# Fitting a minibinder to a bacterial methylase

An exposed aromatic side chain offers a binder a greasy surface to cover, but reaching it can mean pulling water away from charged and polar neighbours. That is the problem at this site on a bacterial 2-polyprenyl-3-methyl-5-hydroxy-6-methoxy-1,4-benzoquinol methylase, where all three kinds of side chain meet.

The target sequence: MDCPLCASSSTLFSKDKVRSFFRCSHCDLIFVPKNEHLNAADEKKEYDQHQNGPEDLKYREFLSQVLVPLQKYLTPEMKGLDFGSGPGPTLNVILKEKGFSIQCYDPYYANDPKLLEKQYDFVTCTEVVEHFSCPKKSWKLLTSLVKKGGYLAIMTLFSDLQTKESFPAWWYKNNKTHIAFYSLKTLKWIAKQMNLELLYSDNRTALFIHK

The starting binder, 64 residues in three helices: LILGLRQQRDFVLNEPSPSHEYSLMRDHLLEIREDTIEEGGDDAEEILDMVQDVLDLVDEKDAQ

Modelled complex:
Amino acid sequence: MDCPLCASSSTLFSKDKVRSFFRCSHCDLIFVPKNEHLNAADEKKEYDQHQNGPEDLKYREFLSQVLVPLQKYLTPEMKGLDFGSGPGPTLNVILKEKGFSIQCYDPYYANDPKLLEKQYDFVTCTEVVEHFSCPKKSWKLLTSLVKKGGYLAIMTLFSDLQTKESFPAWWYKNNKTHIAFYSLKTLKWIAKQMNLELLYSDNRTALFIHK
Amino acid sequence: LILGLRQQRDFVLNEPSPSHEYSLMRDHLLEIREDTIEEGGDDAEEILDMVQDVLDLVDEKDAQ
């Protein structure tokens, strides 16, 4: 099985009743084979069930985690994009309240292709990269939106603690729209390939600068 | 399995989550419980106890 990010050999890592999970021997991506992905209609149905929005204080607190490493690099003059903002855009509201300029893009809910023809001083991508059906193409696009010297901040629960023994109990893999899982090793491989430098990481947030 | 359930308990204790993540955790824990009841095994009682402990914690955190 070829890794959808780096094209290297991948081996069966785990399976459940409906899906199989492969782990790349080179970049450490854990992924679901493409023939086991939801189609676009079913994927959107899953996203339509999310009722989170800017009035949800717990959700605002959750998304604000991405701002902890990012915010100290931002100035009011910078222009941002929230990539994959979803059906209830919230991070844009938080950032606008803090005096920052940010637009929203989403392939289902805010699909304005003109937004992808620009580059931005910063790009946020929260709870999105785990849904990339073609990570190689999607990371290329995502990185292309970031000016040189600009910032990319992502949020996704990292797979670093997962082993063959622990993975079956890992709730994060139990969402049918979650098809790509990243470790720190994966993020470092992406950074090298995409001319990014990793400035910060924890178990859920990563901040890059575009070199 | 038990190692993974301990890891999930530690995650729930230490990390903030939105309500939809608690719902995913709950659904998965209930699935594990049902599978364990159906399959049985030497570890079944320990797995079921741990699942219940994590479910209680998820419910507690979701309510906060």

Every structure and binding effect here is a computational prediction, and none is measured. Each design changes the baseline, the best binder so far.

## Helix 2 and the chain ends

The binder's H20, in helix 2, rests against the target's H50 and hydrogen-bonds to its N52. Would H20→N help or hurt the interaction? Neither, really, in the prediction. Asparagine only grazes both partners, which suggests these contacts contribute little.

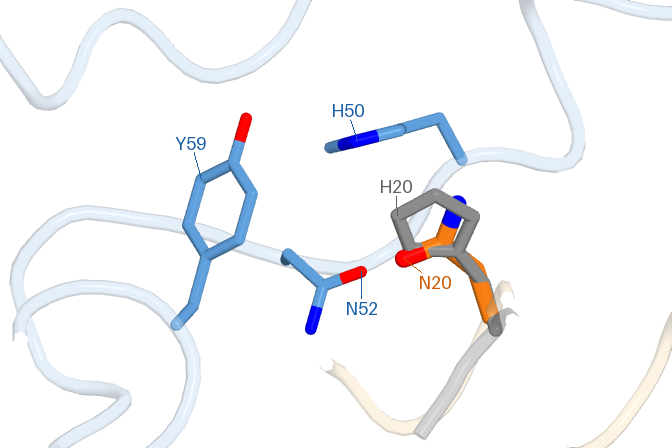
H20→N near the target's H50, N52 and Y59, with the old side chain gray, the new one orange and target residues blue. In every panel, a dashed line is a polar contact in that particular model; the text counts only contacts that most of the models share.

The binder's L3 brushes the target's E165, while D62 makes a salt bridge and a backbone hydrogen bond with the target's K58. True or false: L3→I + D62→N would cost some binding? False; predicted binding is retained. I3 skims the target's S166, and neutral N62 keeps only the backbone bond, so the salt bridge looks dispensable.

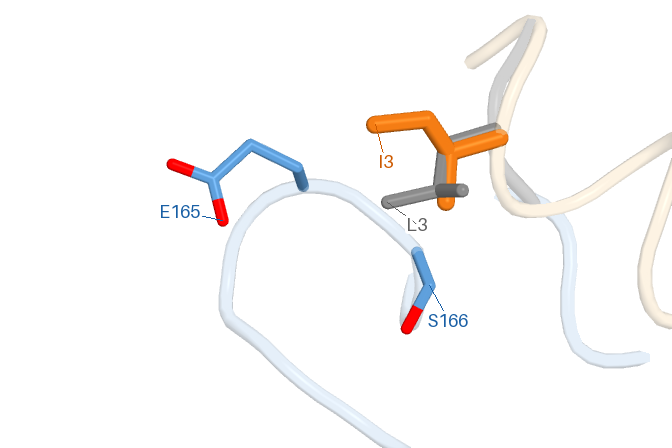
L3→I beside the target's E165 and S166.

## Helix 1 and the loop after it

The binder's L5 lies against the target's A169, and Q7 hydrogen-bonds to the backbone of the target's L161. How does L5→Q + Q7→I compare with the baseline? It is predicted to bind far more weakly, and cannot be placed reliably on the target. Swapping greasy and polar positions may upset helix 1, but neither change can be singled out.

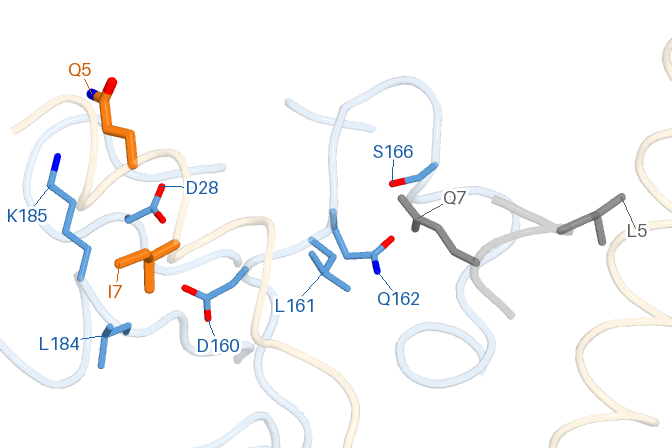
L5→Q + Q7→I laid onto the baseline's pose, near the target's L161, Q162 and S166.

In the loop, the binder's P18 leans on the target's Y59 and F62. Would P18→E help or hurt? The prediction is largely unmoved. Glutamate touches the same rings, perhaps through its methylene groups, so proline seems inessential here.

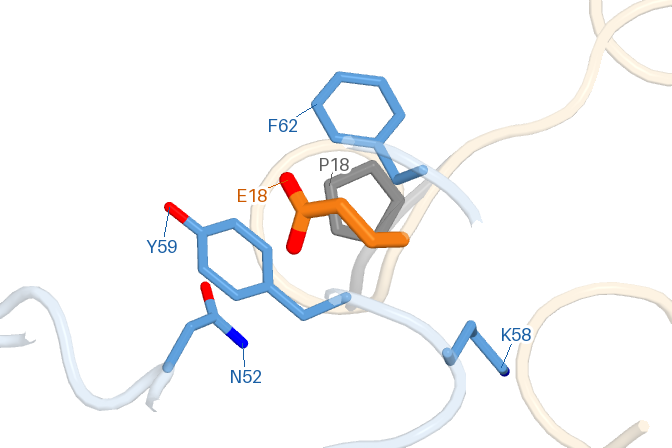
P18→E with the target's N52, K58, Y59 and F62.

Back in helix 1, the binder's Q8 sits against the target's W171. True or false: Q8→F would weaken binding? False; predicted binding improves, and this becomes the baseline. F8 meets the same tryptophan, and a nonpolar ring probably covers the indole better than an amide does. Elsewhere, the binder's H28 gains a hydrogen bond to the target's N174, while Q7 loses its bond to L161.

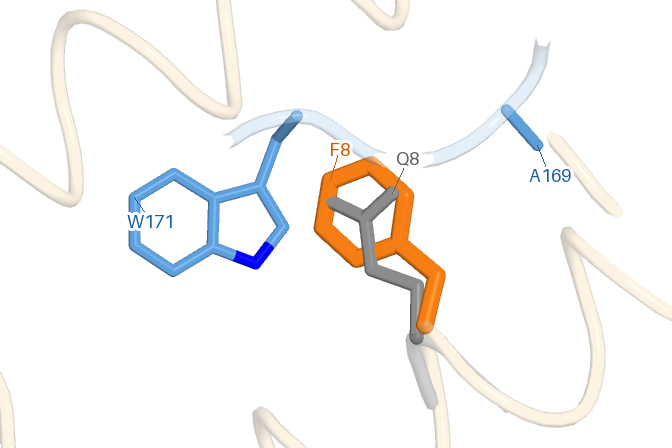
Q8→F beside the target's A169 and W171.

## The termini and the polar rim

The binder's L1 touches the target's P168 and A169 and makes a backbone hydrogen bond with E165. At the other end, Q64 makes one with the target's K58. How does L1→I + Q64→R compare? Its computed binding is much like the baseline's. I1 keeps the nonpolar contacts, but both hydrogen bonds disappear, as might be tolerated at flexible chain ends.

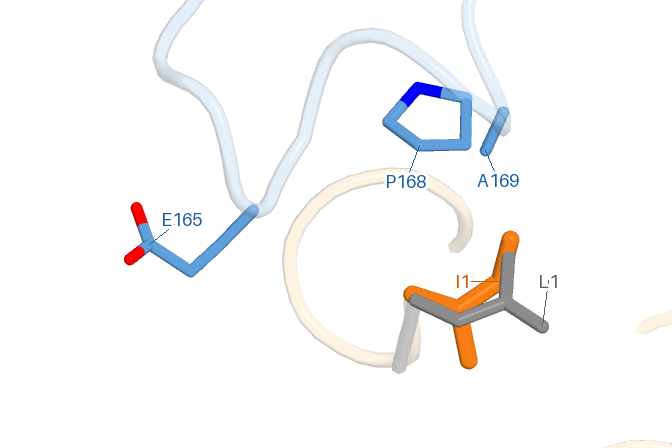
L1→I near the target's E165, P168 and A169.

The binder's E15 hydrogen-bonds to the target's N203. Would E15→S help or hurt? Neither, according to the model. Serine hardly reaches N203, and water may readily replace the missing partner.

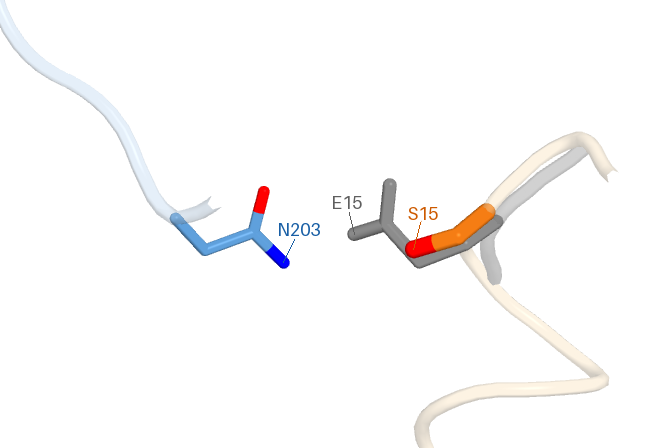
E15→S beside the target's N203.

## The aromatic surfaces

The binder's F8 covers the target's W171, and P18 now touches F62. True or false: F8→I + P18→Y would cost binding? True; predicted binding falls. I8 still meets W171, while Y18 hydrogen-bonds to the target's H50 and spreads across N52, K58, Y59 and F62. The binder's L5 loses touch with A169, and D62 loses its salt bridge. Giving up the ring at 8 or adding bulk at 18 could be responsible.

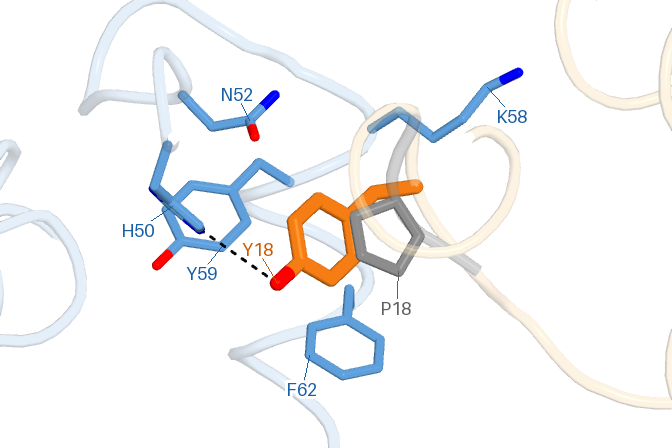
P18→Y among the target's H50, N52, K58, Y59 and F62.

The binder's F11, in helix 1, bridges the target's L157 and W171. How does F11→R compare with the baseline? It is expected to bind more weakly. Arginine keeps L157 but leaves W171, and brings a positive charge close to the target's R204. Lost ring contact and repulsion probably both contribute.

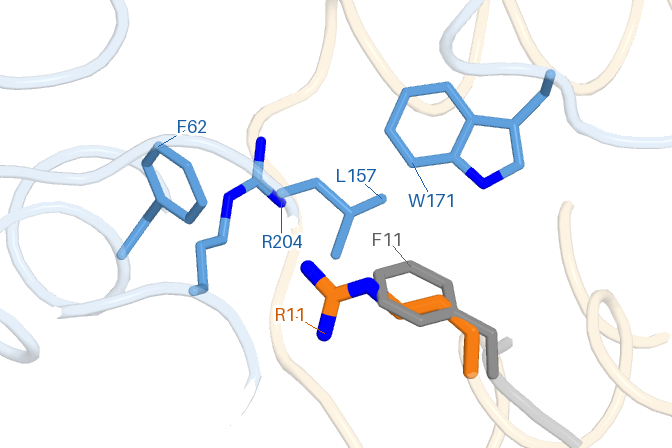
F11→R with the target's F62, L157, W171 and R204.

The binder's P16 touches the target's Q65. In helix 2, H28 contacts A169, W171 and N174, hydrogen-bonding to N174 and the backbone of P168. Would P16→I + H28→S help or hurt? They help in the prediction, and both join F8 in the baseline. I16 lies against the target's E61 and F62, while S28 keeps the W171 contact and the N174 bond. Isoleucine may cover F62 usefully, or serine may ease crowding; the two effects cannot be separated.

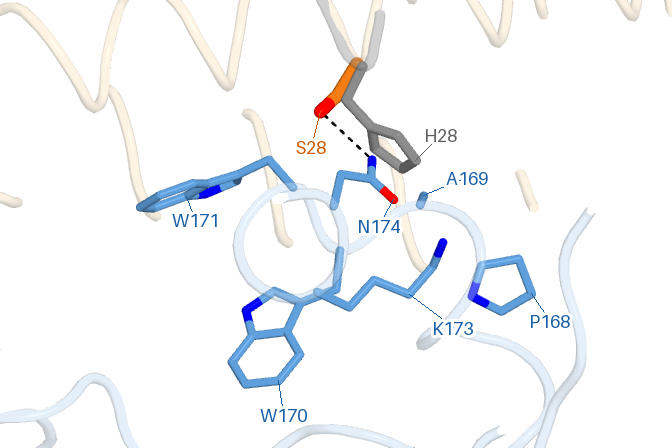
H28→S near the target's P168, A169, W171 and N174.

## Around the target's W171

The binder's F11 still spans L157 and W171. True or false: F11→H would cost binding? False; computed binding holds about level, and F11 stays. Histidine reaches both partners, suggesting that a flat ring can serve here even when it is more polar.

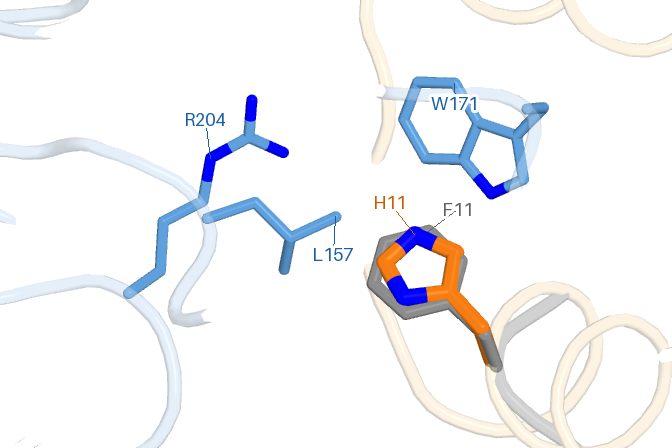
F11→H with the target's L157, W171 and R204.

The binder's F8 rests on W171. How does F8→Y compare? It is predicted to bind more weakly. Tyrosine keeps W171 and adds the target's A169, so the contacts do not explain the drop. One possibility is that its hydroxyl is shielded from water without finding a partner.

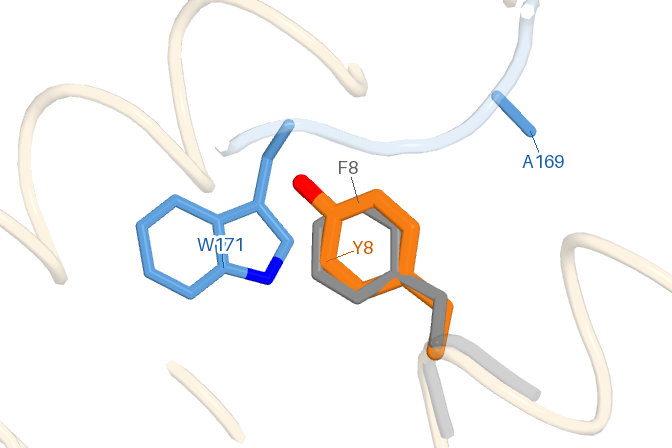
F8→Y beside the target's A169 and W171.

The binder's P18 touches the target's F62. Its E21, in helix 2, lies against W171 and forms a salt bridge with R204, though it is also near the target's negative E127. Would P18→V + E21→K help or hurt? They hurt badly in the prediction, leaving no trustworthy bound arrangement. Lysine would turn attraction to R204 into repulsion, a plausible cause, although valine may share the blame.

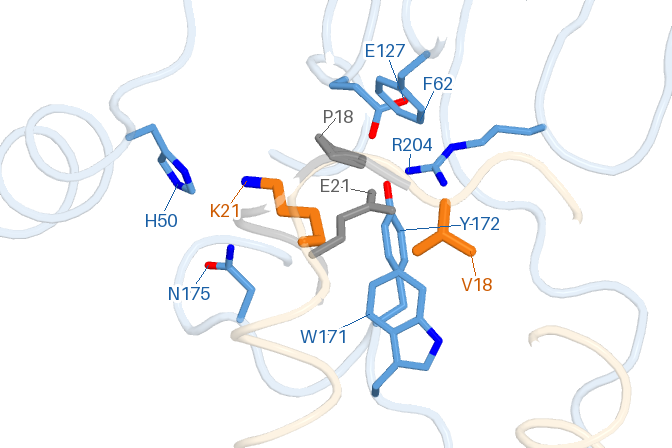
P18→V + E21→K laid onto the baseline's pose, near the target's F62, E127, W171 and R204.

The binder's Q7 now only brushes the target's L161, Q162 and S166, while S28 touches W171 and hydrogen-bonds to N174. True or false: Q7→S + S28→L would cost binding? True; modelled binding weakens. S7 makes no lasting contact. L28 touches A169, W170, W171 and N174 but cannot supply the side-chain hydrogen bond. Position 28 may prefer something small and polar, though neither change is tested alone.

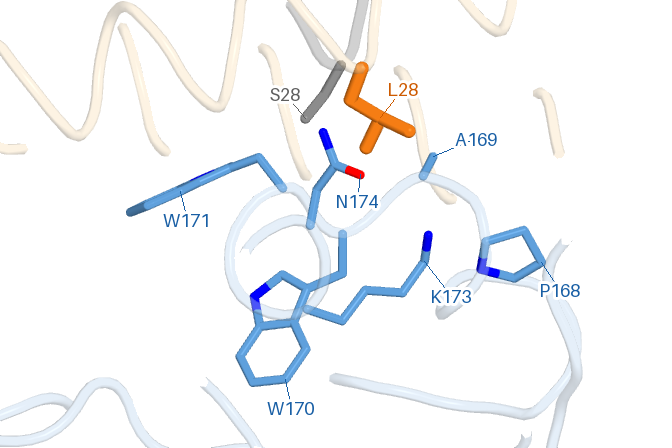
S28→L near the target's A169, W170, W171 and N174.

The binder's F11 contacts L157 and W171, and E31 in helix 2 grazes the target's K17. How does F11→L + E31→D compare? It is predicted to bind more weakly. L11 loses L157 and only skims W170 and W171, while D31 has no consistent partner. Losing the ring is the likelier cause, given how little E31 touches, but that remains an inference.

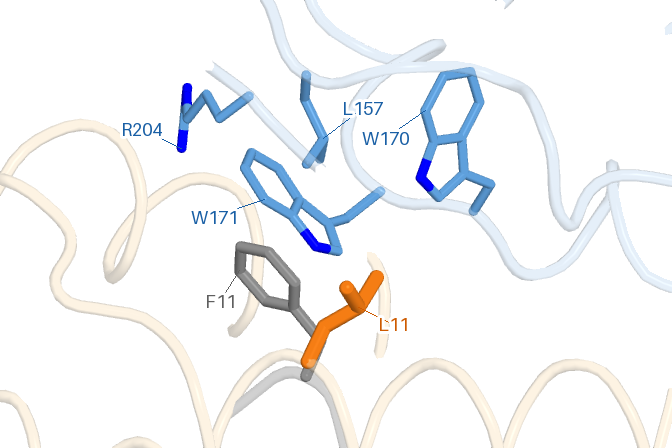
F11→L with the target's L157, W170, W171 and R204.

## What the target wants

The best design overall carries Q8→F + P16→I + H28→S. It is predicted to bind far better than the starting binder, with a confidently modelled interface.

Its sequence: LILGLRQFRDFVLNEISPSHEYSLMRDSLLEIREDTIEEGGDDAEEILDMVQDVLDLVDEKDAQ

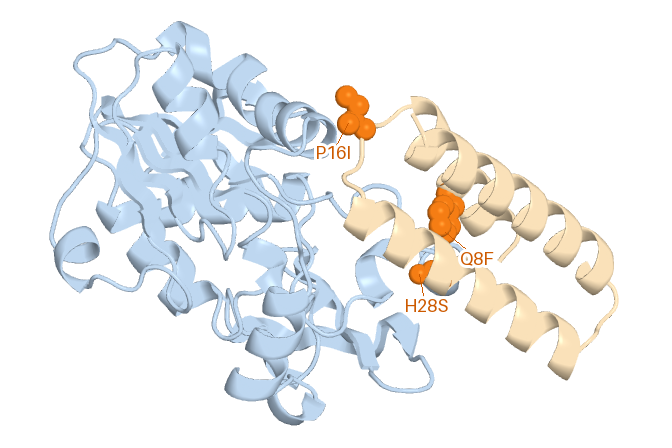
The final complex, with the target pale blue, the binder pale orange and side chains that differ from the start as orange spheres.

The predictions favor an interface centred on the target's W171, surrounded by binder positions 8, 11, 21, 24, 25 and 28. Position 8 does best with phenylalanine among the residues tried, and position 11 with a flat ring, phenylalanine or histidine, that also reaches L157. L24 and M25 add nonpolar cover, though neither is varied.

With less certainty, because the evidence comes from paired changes, they favor isoleucine at 16 against the target's F62, a small polar residue at 28 bonding to N174, and glutamate at 21 facing R204.

They argue against tyrosine at 8, positive charge near R204, and making position 5 polar while making 7 greasy. Positions 15 and 20 and the chain ends tolerate the changes tried. Here, touching more of the target does not by itself improve predicted binding.